# Successive replacements in a nanobody paratope facing a helical, mixed-charge site

The site considered here posed a mixed chemical problem. Much of it was helical, lined with small alanines and glycine that leave room for a large side chain, but acidic residues, glutamines and an arginine were scattered among them. A binder therefore had to fill shallow greasy space and answer isolated charges at the same time.

The target was Xaa-Pro dipeptidase from Xanthomonadales, possibly a single domain of it. The binder was a nanobody, numbered sequentially along its chain. No affinity was measured for any of these proteins; structures and outcomes alike were computed predictions.

Target sequence: MPGGGQDASELPYGNIVALNEHAAVLHYTELGRKAPQPLRSFLIDAGASAHGYASDITRTYAAHGHDEFAAMIEAVDAAQQQMCAAVRAGFDYKHLHIDAHLSLMGVLKDFGVITVSPQTALETGVSAAFFPHGIGHLIGLQVHDVAGFAAGEHGGRVERPAGHPYLRMTRALEPGMVVTIEPGLYFIDMLLDEVKAAGHGDSINWDRVDFFRPYGGIRIEDEVLCTEGEADNLTRPEFAAANG

Starting nanobody, the first current lead: QVQLVESGGGSVQAGGSLRLSCAASGSTYLIFALGWFRQAPGKEREGVAALIRLARETYYANSVKGRFTVSLDNAKNTVYLQMNSLKPEDTALYYCAASRFPSRNYLNPDKYDYWGQGTQVTVSA

The predicted pose of the binder on its target:
């Protein structure tokens, strides 16, 4: 199959399947040969990657019998839907990111993982240990704008330096823009150890972290169209139709 | 579950001001919209003001536009109703409510899932 130097026969792309604790790896792209035993959770990041427009769809599932993790997924899903519905023309993206931290810490508080208020968790950096990436990013349709500069870089995304003019333009959403909304909660040992080292270990209920750690994490991602009015979730209706 | 507790009611002379607070607790990440409702004796509960929590969009009954302001401190899960230029006809039991879902009318009490106990506002002539 000669056709470009290497005969790769087309490497697998686009989909991430992370099982159990591997769901705490933000860009897990290894293809497993065997399902882990016992199976507790899996995260699927399914993309249509072949046509130059990436659809970014992430869902997280609990294996049968893991009811408390399933309930946490449902709580994150409910919070994620609220974040999608908040997308408006002229909306300040920075405030949506802050509200996402507060909402996700509300979930962790409800499940007994943190011992402080969501506001305290945000202010002290505890929330960033569980949610270490942005709420979403812009997906350009055809223009060469800010959406293309970081399309392949995720998890722990570094914001552009202060003073960049186009950073202001990414703060205000305009009709016709498509953004991803992708909140996540992850139990990442290195980040949690940093919380302890910073003196905030008492903000975390470590027995509850130990309980959830084997599940890895949760991410739920939809694509949302900014309109003149209410946001149009491009992912969730198609997902419901395919299931139904 | 979501619990809502109102405070800040009281008695005031016409033309005066009051600020009501509603503290939300529990699974507050389920809240899509927060609303203020009121019920005067012998009347049905009516919508006063509402806010979509994350979008910050606000809605007001015509009778209170320009006099009342709803706002949210999402970090504290607290919604406020600032009531200025109060009139005797504003006298009522004021309720805070929360809805889990979008609706076409955020001043419709039938669209709200969680309710506070109410706080009395009395405006004397």
């Amino acid at each position: 199959m000669p056709g470009g130097g290497q005969d790769a026969s087309e490497l697998p792309y686009g989909n991430i399947v992370a099982l159990n604790e591997h769901a705490a790896v933000l860009h897990y792209t290894e293809l497993g040969r065997k399902a882990p035993q016992p199976l507790r959770s899996f995260l699927i990041d399914a993309g249509a990657s072949a046509h130059g427009y990436a659809s970014d769809i992430t869902r997280t599932y609990a294996a049968h019998g893991h009811d408390e993790f399933a309930a946490m997924i449902e709580a994150v899903d409910a919070a994620q839907q609220q974040m999608c519905a908040a997308v408006r023309a002229g909306f300040d993206y920075k405030h949506l990111h802050i509200d996402a931290h507060l909402s996700l810490m509300g979930v962790l508080k409800d499940f007994g993982v943190i011992t402080v208020s969501p506001q305290t968790a945000l202010e002290t950096g505890v929330s960033a240990a569980f949610f270490p990436h942005g709420i979403g990013h812009l997906i350009g349709l055809q223009v060469h704008d800010v959406a293309g500069f970081a399309a392949g870089e995720h998890g722990g995304r570094v914001e552009r330096p202060a003073g960049h003019p186009y950073l202001r333009m990414t703060r205000a959403l305009e009709p016709g823009m498509v953004v991803t909304i992708e909140p996540g909660l992850y139990f990442i040992d290195m980040l949690l150890d940093e919380v302890k080292a910073a003196g905030h270990g008492d903000s975390i209920n470590w027995d509850r972290v130990d309980f959830f750690r084997p599940y890895g994490g949760i991410r739920i991602e939809d694509e949302v169209l900014c309109t003149e009015g209410e946001a149009d979730n491009l992912t969730r209706p198609e997902f419901a139709a395919a299931n139904g | 579950q979501v619990q809502l507790v109102e405070s800040g009611g009281g008695s005031v002379q016409a033309g005066g001001s009051l600020r009501l607070s509603c503290a939300a607790s529990g699974s507050t990440y389920l809240i899509f919209a927060l609303g203020w409702f009121r019920q005067a004796p012998g009347k049905e509960r009516e919508g006063v003001a509402a806010l979509i929590r994350l979008a910050r969009e606000t809605y007001y009954a015509n009778s209170v536009k320009g006099r009342f302001t709803v706002s949210l401190d999402n970090a504290k899960n607290t919604v406020y109703l600032q009531m200025n230029s109060l009139k005797p006809e504003d006298t009522a039991l004021y309720y805070c409510a929360a809805s889990r879902f979008p609706s076409r009318n955020y001043l419709n009490p039938d669209k709200y899932d969680y309710w506070g106990q109410g706080t009395q506002v009395t405006v004397s002539a």

In the starting model, binder Y29 lay among target A75, S103, G106, V107 and D110, also hydrogen bonding to D110. Binder R56 formed a salt bridge with target D99, and binder E57 formed one with target R88.

## I to R at position 31, L to K at position 54

Both replacements fell in the binder's CDR loops. I31 (CDR1) had only grazed target Q82, while L54 (CDR2) packed against Q82, M83 and D99. Following the two replacements, this binder was predicted to bind the target much less tightly, and the lead was retained. The model gave no dependable placement for either new residue. One plausible reason is that charged lysine suited the greasy contact with M83 poorly, though R31 may have contributed.

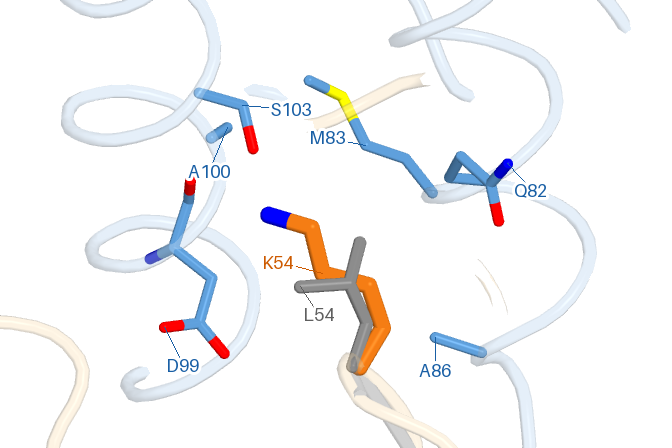
L to K at position 54, laid onto the earlier pose, with the old side chain gray, the new one orange and target residues including Q82, M83 and D99 blue. Here and below, any dashes link polar atoms that lie close in one sampled model; only those that persist from model to model count as bonds in the text.

## E to D at position 57, R to K at position 104

E57 (CDR2) packed on target R88 and formed a salt bridge with it; R104 (CDR3) had no lasting contact. In this binder, the paired replacements boosted predicted binding, and the mutant became the current lead. D57 kept the salt bridge with R88, and K104 still touched nothing steadily. Both replacements preserved charge, which may explain why they were tolerated, but the contacts do not account for the gain.

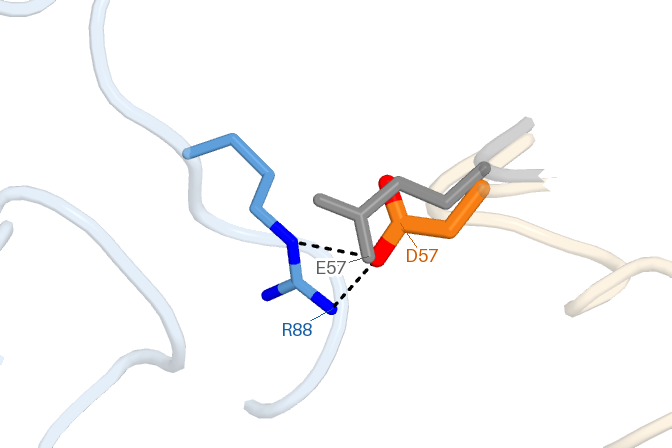
E to D at position 57, shown with target R88.

## I to P at position 31, L to K at position 54

The lysine at position 54 was tried again, now with proline at 31. In the lead, I31 still brushed Q82 and L54 still packed on Q82, M83 and D99 of the target. On this prediction, the pair would make binding far weaker, so the lead stood. Neither new side chain could be placed reliably. The loss again fits the exchange of a greasy side chain for a charged one at 54, although proline at 31 could also have done harm.

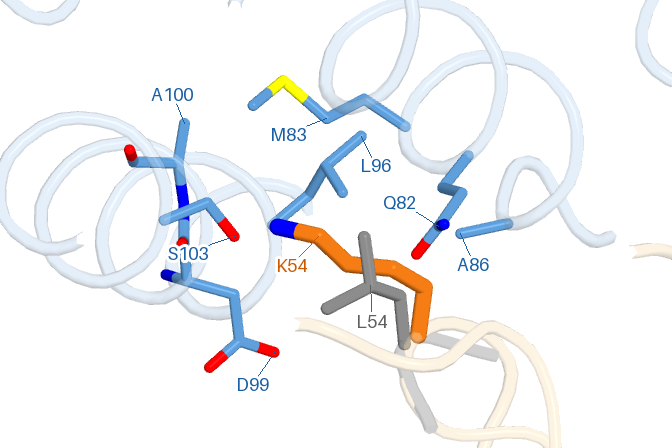
L to K at position 54, laid onto the earlier pose, with target residues including Q82, M83 and D99.

## F to Y at position 32, I to V at position 52, R to T at position 100, P to I at position 102

F32 (CDR1) packed on target Q82 and A85. I52 (CDR2) skimmed R88, R100 (CDR3) skimmed Q82, and P102 (CDR3) made no steady contact. The predicted binding verdict for the four replacements together was improved, and all were carried forward. Y32 kept its packing on Q82, I102 now packed on Q81, and the unchanged binder K104 gained a salt bridge with target E230. V52 and T100 had no steady contacts. The new packing and charge pairing may have helped, but no single replacement can be credited.

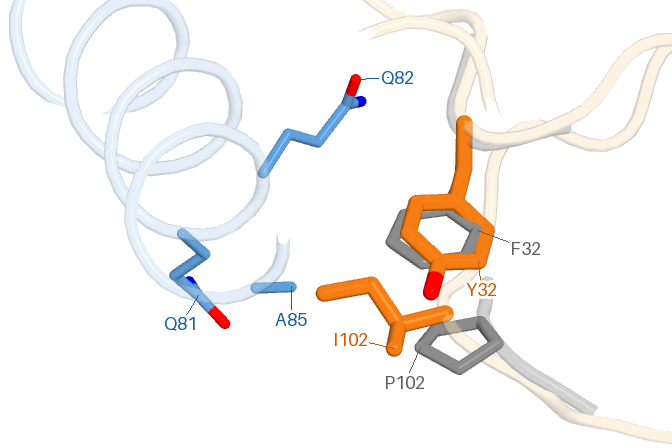
F to Y at position 32 and P to I at position 102, with target Q81, Q82 and A85.

## Y to R at position 29, I to V at position 31, D to G at position 57, I to G at position 102

This mutant altered four positions, three of them in firm contact. Y29 (CDR1) packed on target A75, S103, G106, V107 and D110 and hydrogen bonded to D110; D57 paired with R88; I102 packed on Q81. I31 only brushed Q82. Put simply, the set was predicted to make this binder stick to the target much less tightly, and it was discarded. No trustworthy pose emerged. Losing the aromatic ring at 29, the acid at 57 and the bulk at 102 could each have contributed.

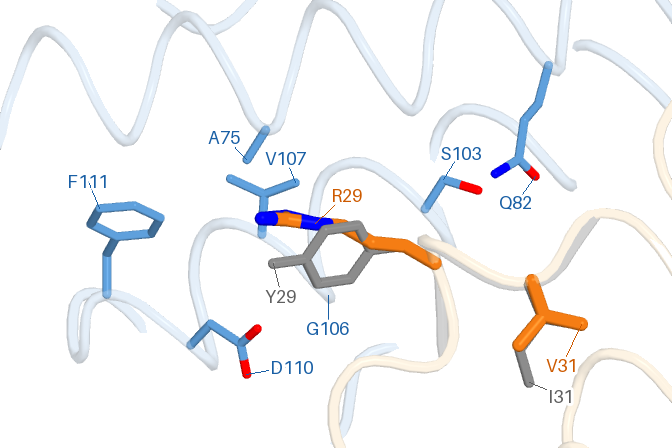
Y to R at position 29 and I to V at position 31, laid onto the earlier pose, with target residues including A75, Q82, G106 and D110.

## S to D at position 27, I to V at position 102

S27 (CDR1) hydrogen bonded to target D110, and I102 packed on Q81. Relative to the current lead, the two replacements seemed, by prediction, to strongly disfavor complex formation with the target. The lead was kept, and the placement of both residues was left unresolved. An acid at 27 would probably have been repelled by D110, although the valine was not tested separately.

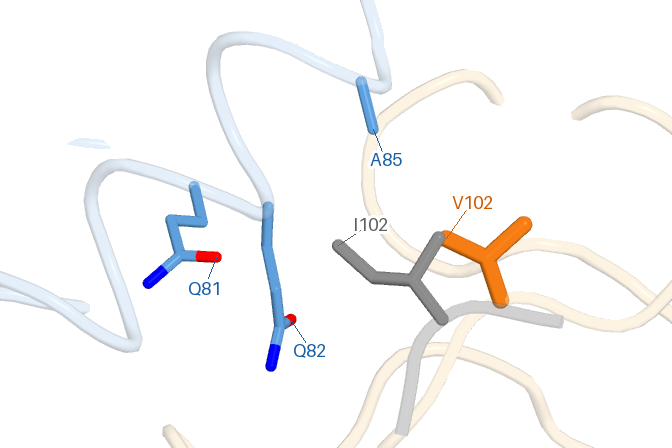
I to V at position 102, laid onto the earlier pose, with target Q81, Q82 and A85.

## S to T at position 27, R to H at position 56

Position 27 was varied again, this time with R56 (CDR2), whose salt bridge reached target D99. S27 still hydrogen bonded to D110. Following these replacements, this binder was predicted to bind the target less tightly, and the lead did not change. T27 merely grazed D110, while H56 turned to target H95, packing on it and hydrogen bonding to it. The new contact may not have repaid the lost charge pair with D99, though the weakened contact at 27 confounds the reading.

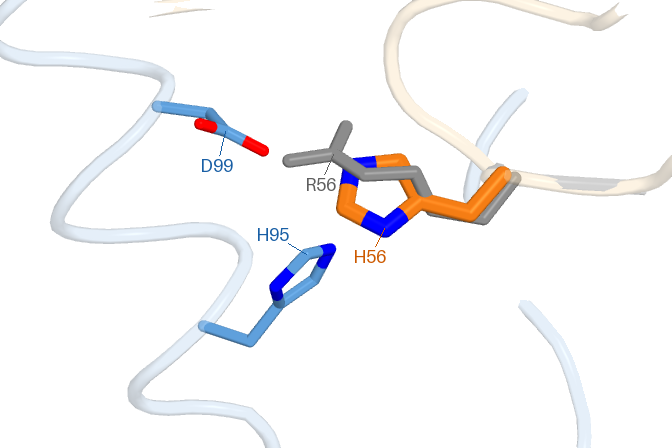
R to H at position 56, with target H95 and D99.

## Y to F at position 29, R to S at position 53, R to N at position 56, I to N at position 102

Y29 offered the target both its ring and a hydrogen bond to D110. R53 (CDR2) touched Q82 and S103 lightly, R56 paired with D99, and I102 packed on Q81. In this binder, the four replacements sharply reduced predicted binding, and none was kept. The interface could not be modelled with assurance. Phenylalanine keeps the ring but not the hydroxyl, and asparagine at 56 carries no charge to answer D99; either change could have mattered.

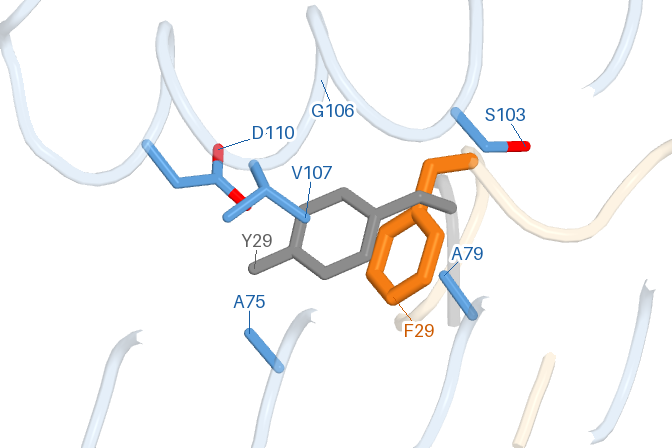
Y to F at position 29, with target residues including A75, S103, G106 and D110.

## R to K at position 53, R to M at position 56

Here the two neighboring CDR2 arginines were replaced. R53 had slight contact with target Q82 and S103; R56 held its salt bridge with D99. On this prediction, the pair would make binding much weaker, and the lead remained in place. Neither K53 nor M56 showed a lasting contact. Uncharged methionine cannot form a salt bridge with D99, which probably accounts for part of the loss.

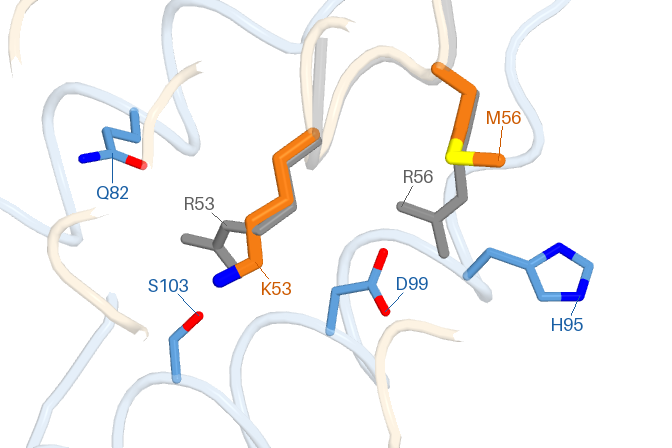
R to M at position 56 and R to K at position 53, with target Q82, H95, D99 and S103.

## Y to F at position 29, R to V at position 56

Phenylalanine returned at 29, accompanied by valine at 56. The residues replaced were the ring among target A75, S103, G106, V107 and D110, with its hydrogen bond to D110, and the arginine paired with D99. The predicted verdict was much worsened, and the lead was unchanged. No firm pose was obtained. Both replacements removed polar groups that had faced acidic target residues, a likely but unseparated cause.

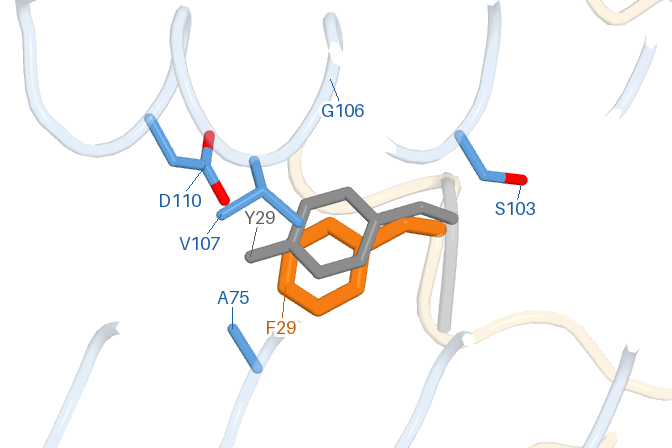
Y to F at position 29, laid onto the earlier pose, with target A75, S103, G106, V107 and D110.

## S to M at position 99, Y to F at position 106

Both replacements lay in CDR3, away from the main contacts: S99 had no steady partner, and Y106 just reached target E230. Put simply, they were predicted to make this binder stick to the target more tightly, and the mutant became the current lead. Yet neither M99 nor F106 held a steady target contact, so the contacts leave the gain unexplained.

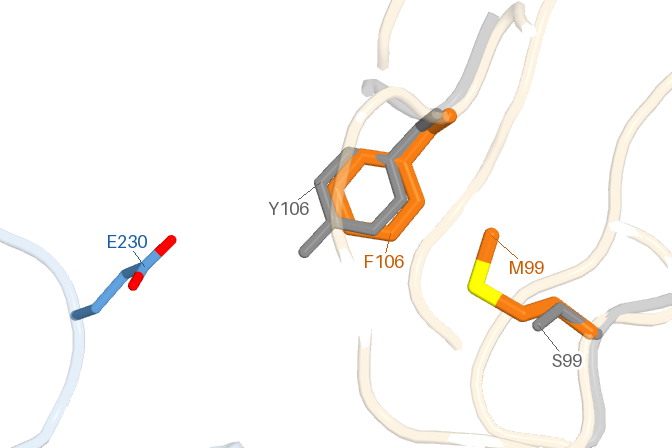
Y to F at position 106 and S to M at position 99, with target E230.

## Y to K at position 29, R to Y at position 56

In the new lead, Y29 retained its packing and its hydrogen bond to D110, and its backbone also hydrogen bonded to target Q82. R56 still paired with D99. Relative to that lead, the replacements seemed, by prediction, to strongly disfavor complex formation, and they were dropped. The model did not settle on a reliable arrangement. Lysine has no ring to fill the space Y29 occupied, and tyrosine has no positive charge for D99; the two effects cannot be separated.

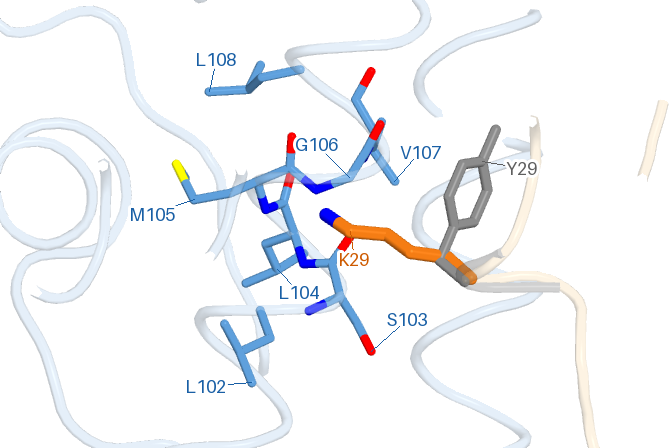
Y to K at position 29, laid onto the earlier pose, with target residues including S103, G106 and V107.

## I to V at position 102, K to R at position 104

I102 now packed on both Q81 and Q82 of the target, and K104 formed its salt bridge with E230. Following the two conservative replacements, this binder was predicted to bind the target less tightly, and the lead was retained. V102 nevertheless packed on the same two glutamines, R104 kept the salt bridge and added packing on E230, and binder Y32 gained contact with A85. These contacts do not explain the loss.

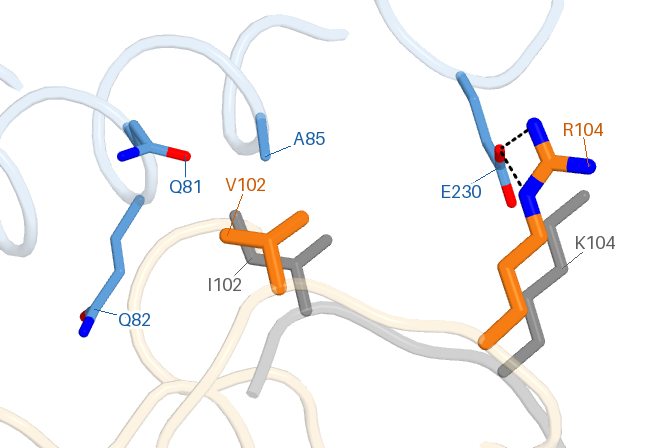
I to V at position 102 and K to R at position 104, with target Q81, Q82, A85 and E230.

## I to Q at position 31, K to N at position 104

I31 grazed target Q82, and K104 paired with E230. In this binder, the two replacements greatly reduced predicted binding, and the lead stood. Q31 and N104 made no steady contact. Elsewhere, binder S27 packed on G106 and hydrogen bonded to its backbone, and Y29 reached A79 but left S103. The backbone hydrogen bond from L30 to Q82 and the packing of binder A75 on Q119 disappeared. Uncharged asparagine could not maintain the salt bridge, a probable contributor.

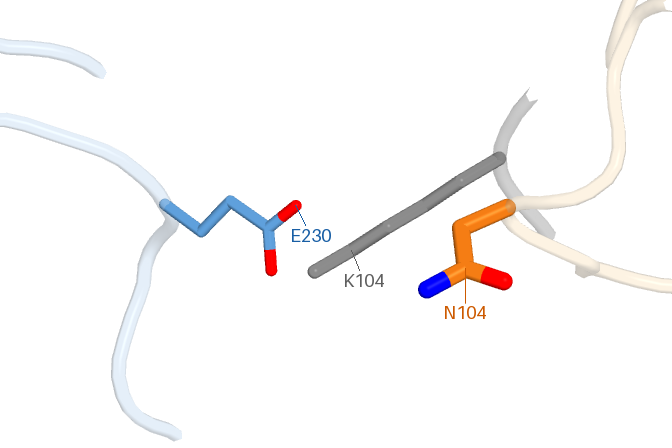
K to N at position 104, with target E230.

## G to K at position 26, Y to I at position 32

G26 (CDR1) lightly touched target D110, and Y32 packed on Q82. On this prediction, the pair would make binding far weaker, and neither replacement was adopted. The complex was not modelled dependably. Isoleucine lacks the aromatic ring that both F32 and Y32 had offered, which may matter, but the bulky, charged lysine at 26 is an equally possible cause.

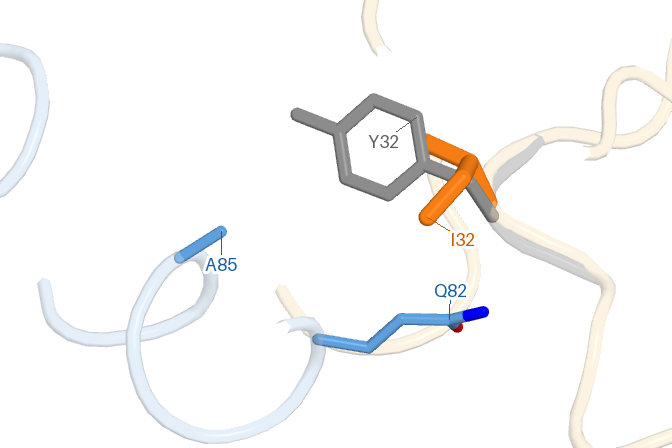
Y to I at position 32, laid onto the earlier pose, with target Q82 and A85.

## Y to W at position 29, R to V at position 56

Y29 retained its packing, its hydrogen bond to D110 and its backbone hydrogen bond to Q82, while R56 paired with D99. The predicted verdict was again much worsened, and the lead was kept. Neither new residue had a dependable position. Tryptophan is aromatic but larger than tyrosine and may have fitted poorly, while valine removed the charge facing D99.

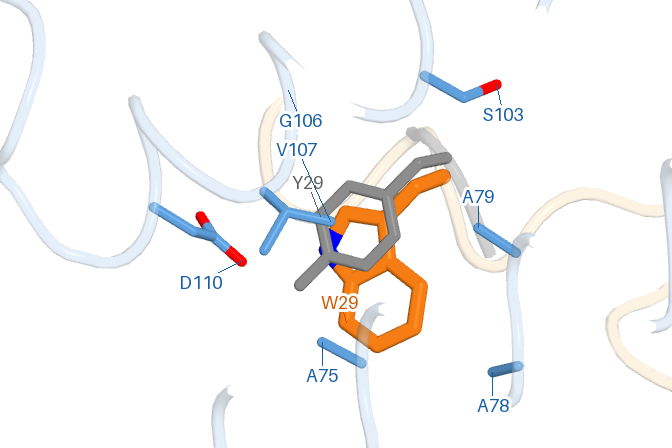
Y to W at position 29, laid onto the earlier pose, with target residues including A75, A78, G106 and D110.

## The final design

The best design overall was the lead carrying D57, K104, Y32, V52, T100, I102, M99 and F106. It was predicted to bind far better than the starting nanobody.

Final nanobody: QVQLVESGGGSVQAGGSLRLSCAASGSTYLIYALGWFRQAPGKEREGVAALVRLARDTYYANSVKGRFTVSLDNAKNTVYLQMNSLKPEDTALYYCAAMTFISKNFLNPDKYDYWGQGTQVTVSA

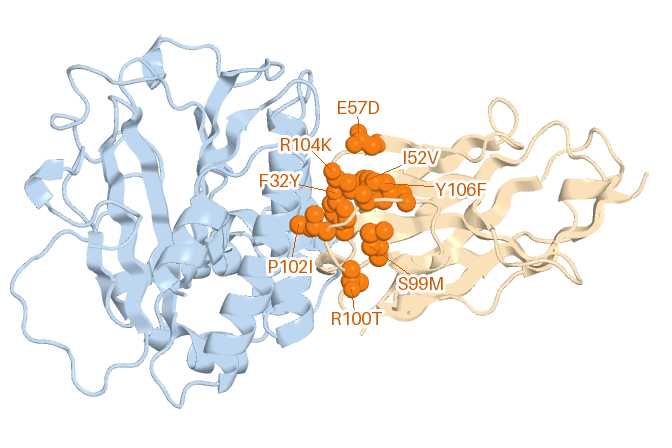
The whole final complex, with the target pale blue, the binder pale orange and the side chains that differ from the start as orange spheres.

## What this target wants from a binder

The predictions favor tyrosine at binder position 29, where a ring sits among small target residues and a hydroxyl is available near D110. Arginine, lysine, phenylalanine and tryptophan all accompanied large losses, though never alone. They also favor arginine at 56, facing D99: histidine, asparagine, methionine, valine and tyrosine all fell in weaker mutants, again with other changes.

At 57, a short acid suits target R88, and glycine is best avoided. At 54, a greasy leucine is favored, since lysine failed twice beside different partners at 31. Serine at 27 suits D110 better than aspartate or, less clearly, threonine. An aromatic residue at 32 and isoleucine at 102 appear useful against the glutamines, but their separate effects remain open.

Lysine at 104 is favored opposite E230. Asparagine loses that charge pair, whereas arginine keeps it and still appeared in a weaker mutant, so a visible salt bridge does not guarantee a better prediction. The gain that came with M99 and F106 carries a similar caution: some predicted improvements arise without any new contact to explain them.